The target was a metal-binding protein from an unclassified Pseudomonas.

Target sequence: MDTVFLHPLSDKEMTRLDDLLFKYGSDKAIRTLSELDGFFVALVSSAEFIDPSDWLHVIGGRTQKLKREAEEEAFYALLMRYMNSVANDLFEACDAFEPLFVASPTSMQPLVMVEDWCSGYMRGVRLSGWSGIGAGLSKELAVIATHGLKEHQANVASMSVEQYNASIEAITEAMRSLYRHSLSLRTE

Starting binder sequence: SHLLILKVSLPEAQEGIEQTVQDLIDDLIAEYGDEVDLEKDVIRPRPLARGRRVTIIARWVDKEDA

Computed backbone of the complex, before any changes:
Amino acid sequence: MDTVFLHPLSDKEMTRLDDLLFKYGSDKAIRTLSELDGFFVALVSSAEFIDPSDWLHVIGGRTQKLKREAEEEAFYALLMRYMNSVANDLFEACDAFEPLFVASPTSMQPLVMVEDWCSGYMRGVRLSGWSGIGAGLSKELAVIATHGLKEHQANVASMSVEQYNASIEAITEAMRSLYRHSLSLRTE
Amino acid sequence: SHLLILKVSLPEAQEGIEQTVQDLIDDLIAEYGDEVDLEKDVIRPRPLARGRRVTIIARWVDKEDA
């Protein structure tokens, strides 16, 4: 598979990005790669351009702790490259895009866990102000919100394995539908 | 902390990744255990999946943070 010049982050670069997200963590920051993936998918799916200065504030809630300009610069570069790779992957092949979920470390079901991804996605929705789009695709957004908002945690905990596994596919299809809707708005 | 990455694919059968994660933990302890305080530190694997591909990021963390 020849990746074009928009090389995805290498495994080492992804590991470094994960470390930097953990380092800047706060109760209001994006802390995991899964959350980041969902967050950027939502931002890329927004009909409005969101200035990096606005979403950087959401991610780096503790950026004041970066004492070294080089580390801060590397962190921002990795974030921008990751966002660009998400944008390119969705543009080139939305139907093939797979959310970056947390894999279960055990052999027990469910084999993946979607909550971090959906939480990041919903933070992106809130930041971008997705008011107009939600009216036409409220069920799609609700599927993601069920797993991404803490007010629904009890509902998720009560799901059977079959219900949870069904929502994994439903979340992926909802994300694709919301992205396609955004594209149709831009052609107007 | 030590950060390591291992890429695996989910098996064709739905067997999960439990043994692969445990093997990684064992390998990391064997290779780097002398460089950390095993009384205070534990390996925290973070398996991530994109479709059927799993990437495991593992790091040493304080047991209180694990």

All structures and binding changes described here were computed from modelled interfaces, and none was measured.

The first mutant combined L48Y and R59K, and its predicted hold on the target was looser than that of the starting design. On the binder's second strand, L48 had rested against target L33, L100 and V102. Tyrosine kept those contacts and added hydrogen bonds to target D18 and the backbone of L33. On the third strand, R59 had formed salt bridges with target D18 and D19 and touched F22, whereas lysine retained only the D19 bridge. That loss may have outweighed the tyrosine's gains. The starting design remained the incumbent, the best so far.

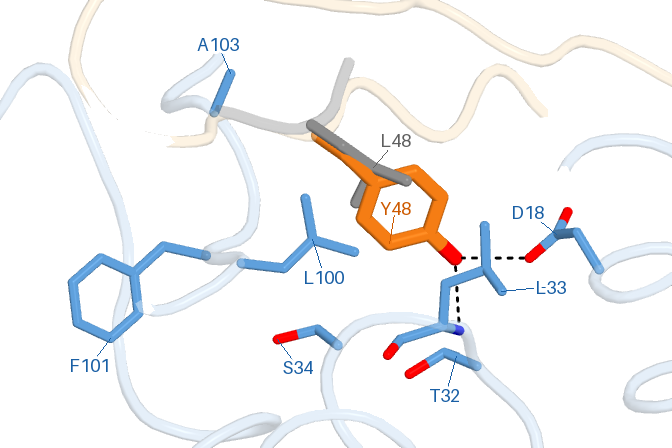
L48Y, with the old side chain in gray, the new one in orange and target residues, including D18, L33 and L100, in blue. Dashes in these pictures mark polar contacts in a single prediction; the text goes by what most predictions agree on, which may be fewer bonds.

Together, L3Q, K7L and R44S were predicted to weaken binding greatly. On the binder's first strand, L3 had lain against target T15 and D19, and K7 had paired with D11, while R44 on the second strand only grazed F22. The mutant could not be placed on the target with confidence, so its contacts were unknown. Removing the charge opposite D11 was one plausible cause.

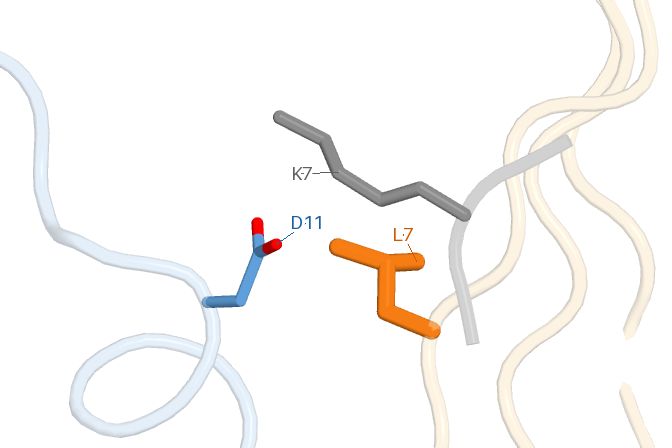
K7L beside target D11, with the mutant laid onto the earlier design's pose.

With G16H and L48Y, the binder was expected to bind more tightly than the incumbent. Y48 again packed against target L33, S34, L100 and V102 and hydrogen-bonded to D18 and the L33 backbone. A ring tipped with a hydroxyl seemed suited to this hydrophobic patch with a polar rim. H16, in the binder's first helix, made no lasting target contact, although an indirect contribution could not be excluded. Both swaps were carried forward.

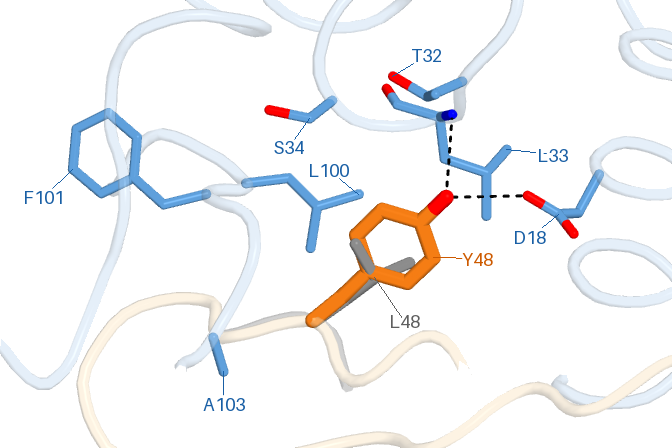
L48Y among target D18, L33, S34 and L100.

For Q14D with G51S, the model indicated severely impaired binding. Q14, in the binder's first helix, had leaned on target L111 and hydrogen-bonded to S107 through its backbone, while the loop residue G51 merely brushed target E98 and P99. No reliable pose emerged. A short, charged aspartate may have been a poor neighbour for L111, or the loop may have needed glycine's flexibility.

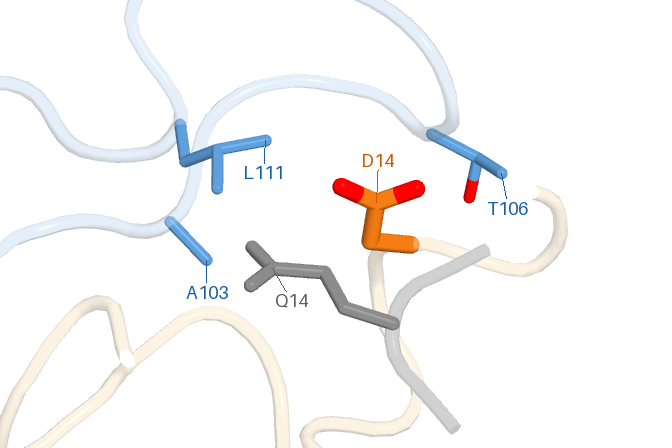
Q14D near target T106 and L111.

In the mutant carrying E39D, P47A and R52G, the modelled interaction was strengthened. Binder positions 39 and 52 lay in loops and had no persistent target contact before or after. On the second strand, A47 kept the proline's backbone hydrogen bond and packing with target A103 but no longer touched P105. Elsewhere, binder I17 reached target L111 and binder E18 engaged S107, although a few other contacts disappeared. Alanine generally fits a strand better than proline and may have helped the binder settle, but no swap was tested alone. All three entered the incumbent.

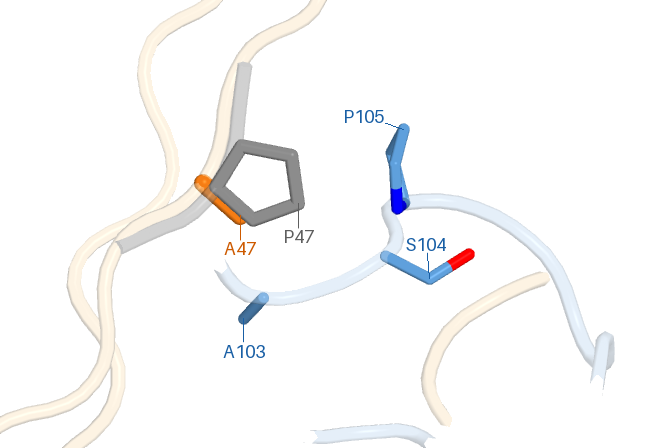
P47A alongside target A103, S104 and P105.

The combination of K7L, R50F and R59Y sharply reduced predicted affinity and left no dependable pose. Each swap removed a salt bridge: binder K7 with target D11, R50 with D37, and R59 with D19. R50, on the second strand, had also hydrogen-bonded to target Y82 and the E98 backbone, which a phenylalanine side chain cannot do. Stripping so much positive charge from opposite an acidic surface probably explained the result.

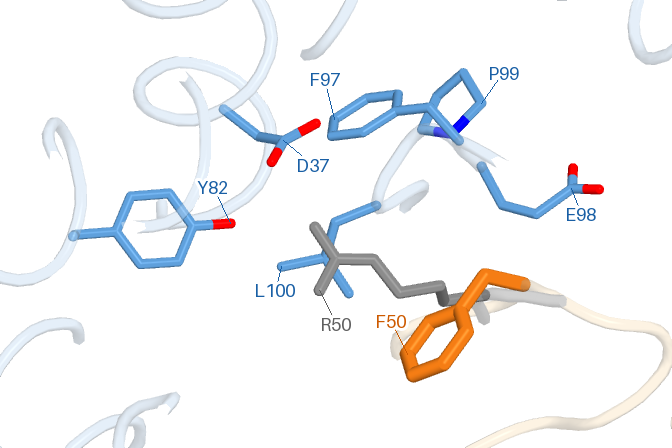
R50F near target D37, Y82, E98 and L100, with the mutant laid onto the earlier design's pose.

The next swaps were E18R, R44K and A47E, and the computed grip was far looser. In the binder's first helix, R18 still touched target T106 but lost the glutamate's hydrogen bond and packing with S107. K44 gave up the contact with target F22, and E47 kept the backbone bond to A103 without packing against it. Binder Q14 and I17 also lost contacts with the target loop spanning P105 to L111, suggesting a general loosening there.

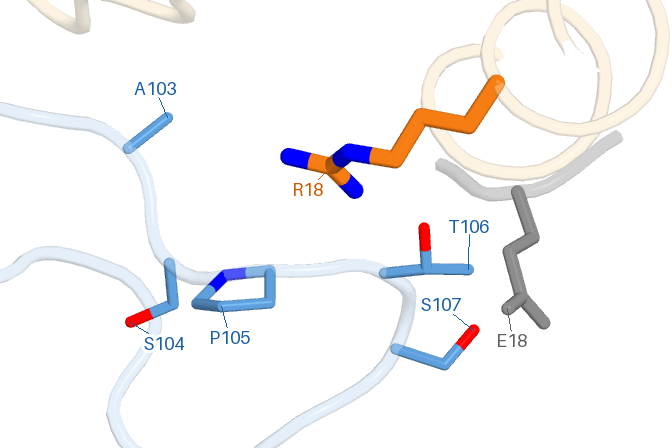
E18R facing target P105, T106 and S107.

Combining I5L, A13M and A49V was predicted to weaken binding considerably. On the binder's first strand, leucine kept the contact of I5 with target D11 but lost K12. The helix residue M13 only skimmed target S104 and L111. On the second strand, V49 preserved the backbone bond to target F101 and the contact with V112, and added packing against F101 and A103. Binder I17 lost target L111, but the contacts did not readily explain so large a decline.

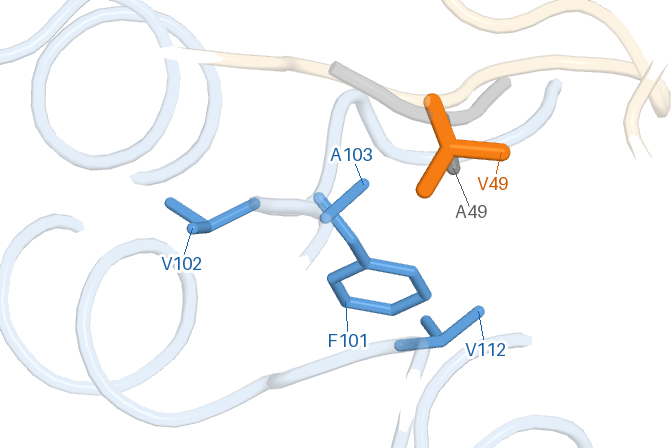
A49V beside target F101, A103 and V112.

With I5K alone, one would have expected much weaker binding than with the incumbent. Isoleucine had packed against target D11 and K12. Lysine formed a salt bridge with D11 but lost K12, and binder I17 again slipped off target L111. The new charge may have been unwelcome near K12, with binder K7 already serving D11. Since leucine had also lost the K12 contact, isoleucine's branched shape may have mattered too. An added salt bridge did not guarantee a better prediction.

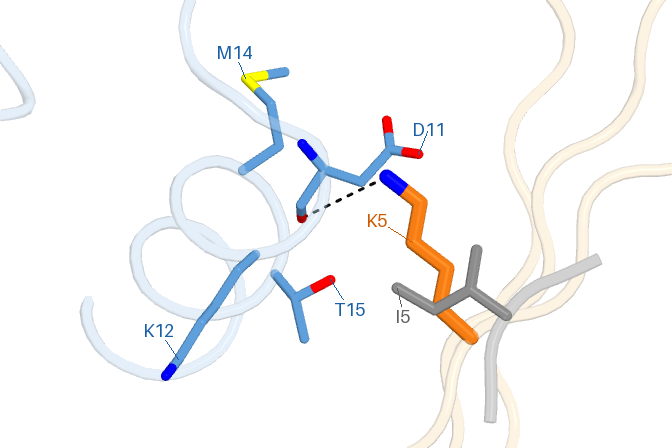
I5K near target D11, K12 and T15.

For A49W with R59S, the model gave impaired binding. Binder W49 maintained the backbone bond to target F101 and packed against F101 and V112. S59 exchanged the arginine's salt bridge with target D19 for an ordinary hydrogen bond. The lost charge pairing was a reasonable suspect, though the tryptophan's bulk could also have contributed.

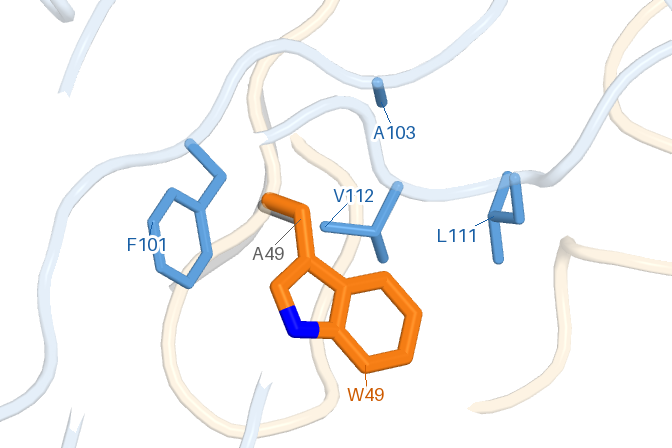
A49W beside target F101 and V112.

In the L3F, Q14L and I17L mutant, the predicted interaction was weakened. Binder F3 packed against target K12 and T15, where leucine had scarcely reached T15. In the first helix, L14 still met target L111, and L17 retained P105 and L111 but lost T106. Neighbouring binder E18 stopped packing against target S107. A poorer fit of the helix to this loop may have outweighed the extra contact on the strand.

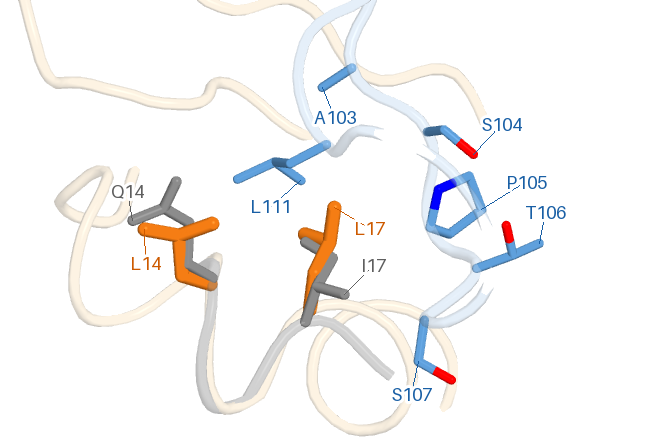
I17L and Q14L against target P105, T106 and L111.

Taken together, A49N, R50E and R59V reduced computed affinity, and the binder shifted on the target. N49 kept the backbone bond to target F101. E50 lost the arginine's links to target D37, Y82 and the E98 backbone, bonding instead to the backbone of target L6. V59 touched target D19 without a salt bridge, and binder K7 lost its bridge to D11. Placing a negative charge near D37 plausibly encouraged the shift.

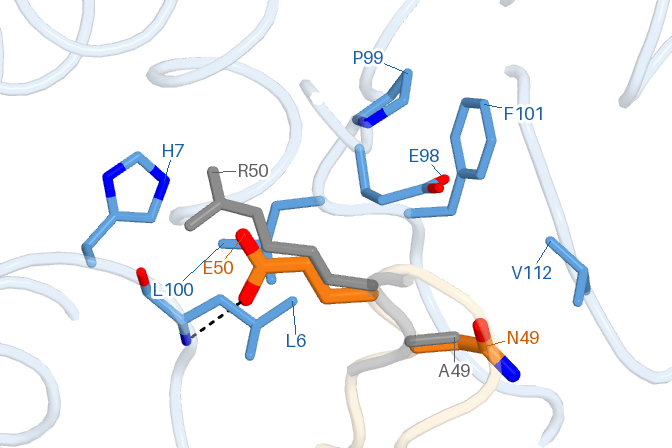
R50E and A49N near target L6, E98, L100 and F101.

The swaps A13F and A47R came next, and the modelled hold was much looser. Binder F13 made only glancing contact with target A103 and S104. R47 kept the backbone bond and packing with A103 and reached P105. Meanwhile, binder I17, E18 and V21 lost packing with target L111, S107 and P105, respectively. The larger side chains may have disturbed the seating of the helix against that loop.

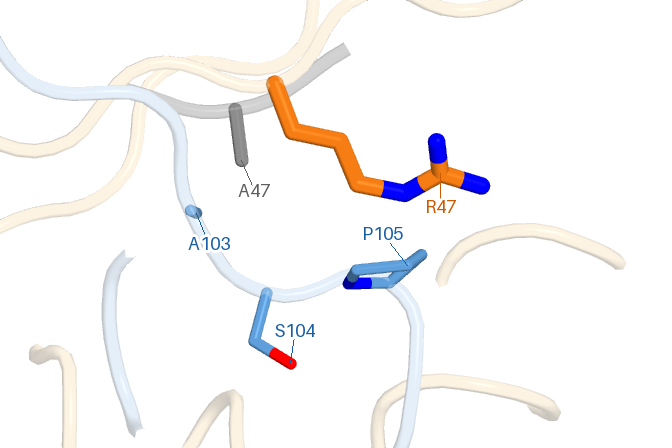
A47R alongside target A103, S104 and P105.

On its own, R59K was predicted to strengthen binding. Lysine kept the salt bridge to target D19 while shedding the arginine's packing against it. Binder L3 gained contact with target T15, and Y48 stopped packing against D18. These small changes did not clearly account for the improvement. The same swap had appeared in the unsuccessful first mutant, but there the arginine had also been engaging target D18 and F22. In the current background it engaged only D19, so there was perhaps less to lose. K59 joined the incumbent.

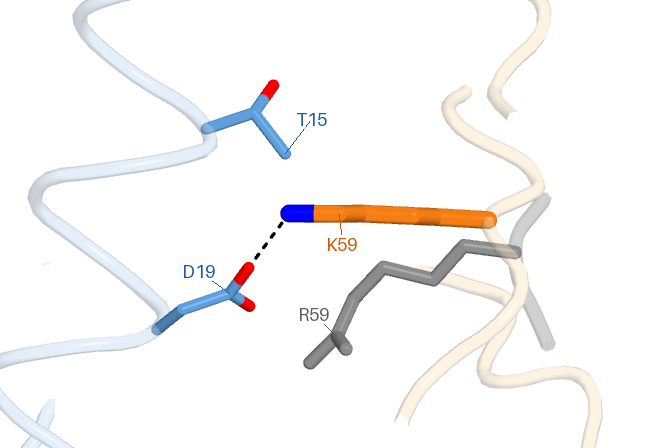
R59K near target T15 and D19.

With E18D and A47N, the binder was expected to bind more weakly. Binder D18 kept the glutamate's contacts with target T106 and S107 and added a hydrogen bond to the S107 backbone, while N47 preserved the contacts with A103. Farther away, binder L3 and I5 lost target K12, and R46 lost its bridge to D19. The shorter acid may have drawn the helix inward at the strands' expense, although its effect could not be separated from that of N47.

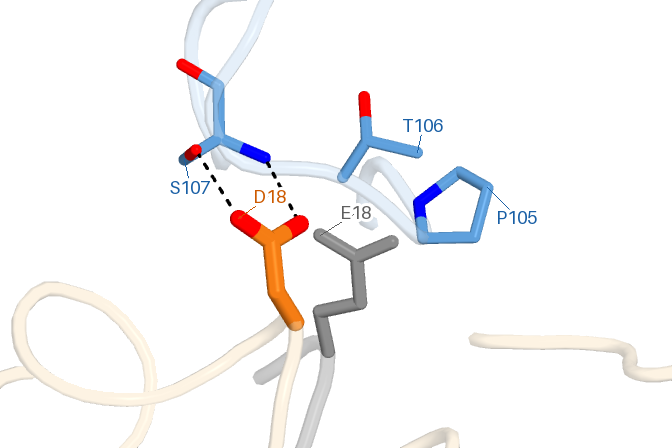
E18D facing target T106 and S107.

For R46L, the model indicated impaired binding. On the binder's second strand, R46 had formed salt bridges with target D18 and D19, whereas leucine hardly reached D18. New packing by binder L10 and A13 on target L111, and by I17 on T106, did not compensate. This isolated swap suggested that the acidic patch favoured a long, positively charged partner.

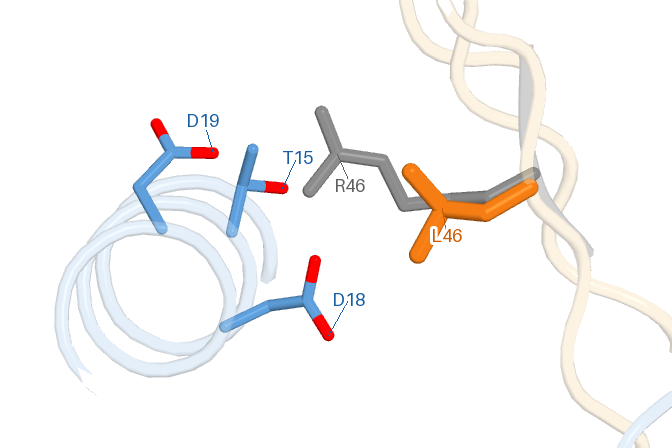
R46L near target T15, D18 and D19.

The best design overall carried G16H, E39D, P47A, L48Y, R52G and R59K. It had a confidently modelled interface and was predicted to bind far better than the starting design.

Final binder sequence: SHLLILKVSLPEAQEHIEQTVQDLIDDLIAEYGDEVDLDKDVIRPRAYARGGRVTIIAKWVDKEDA

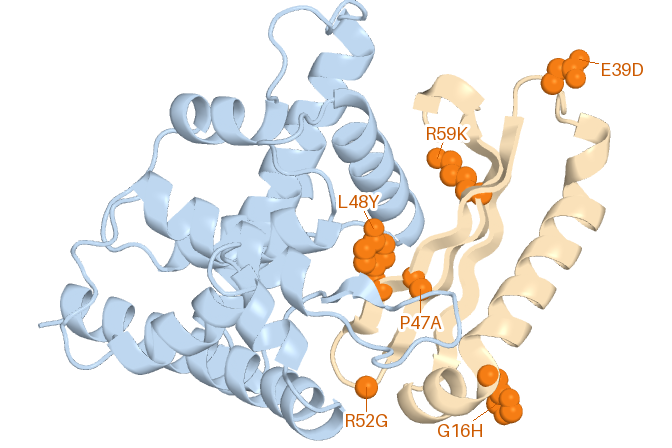
The final complex, with the target in pale blue, the binder in pale orange and the side chains that differ from the start as orange spheres.

The predictions favoured a binder whose second strand paired with the target through backbone hydrogen bonds, from A47 to target A103 and from A49 to target F101. Alanine served at both positions, and mutants introducing larger residues there fared worse, though always alongside other swaps. Between them, the favoured tyrosine at 48 covered target L33, L100 and V102 while hydrogen-bonding to D18.

The target's acidic residues were best met by positive side chains: binder K7 for D11, R44 and R46 for D18 and D19, K59 for D19, and R50 for D37, with R50 also bonding to Y82 and the E98 backbone. Position 5 was better left as isoleucine against target D11 and K12. In the binder's first helix, the preferred set was Q14, I17 and V21 packing against target L111 or P105, with E18 hydrogen-bonding to S107.

The predictions argued against removing those positive charges, putting lysine at position 5 and, less certainly, adding bulk at 13 or altering 14, 17 and 18. Extra contacts at a swapped residue often accompanied losses elsewhere, so the favoured designs were those that kept the strand pairing, the salt bridges and the helix contacts together.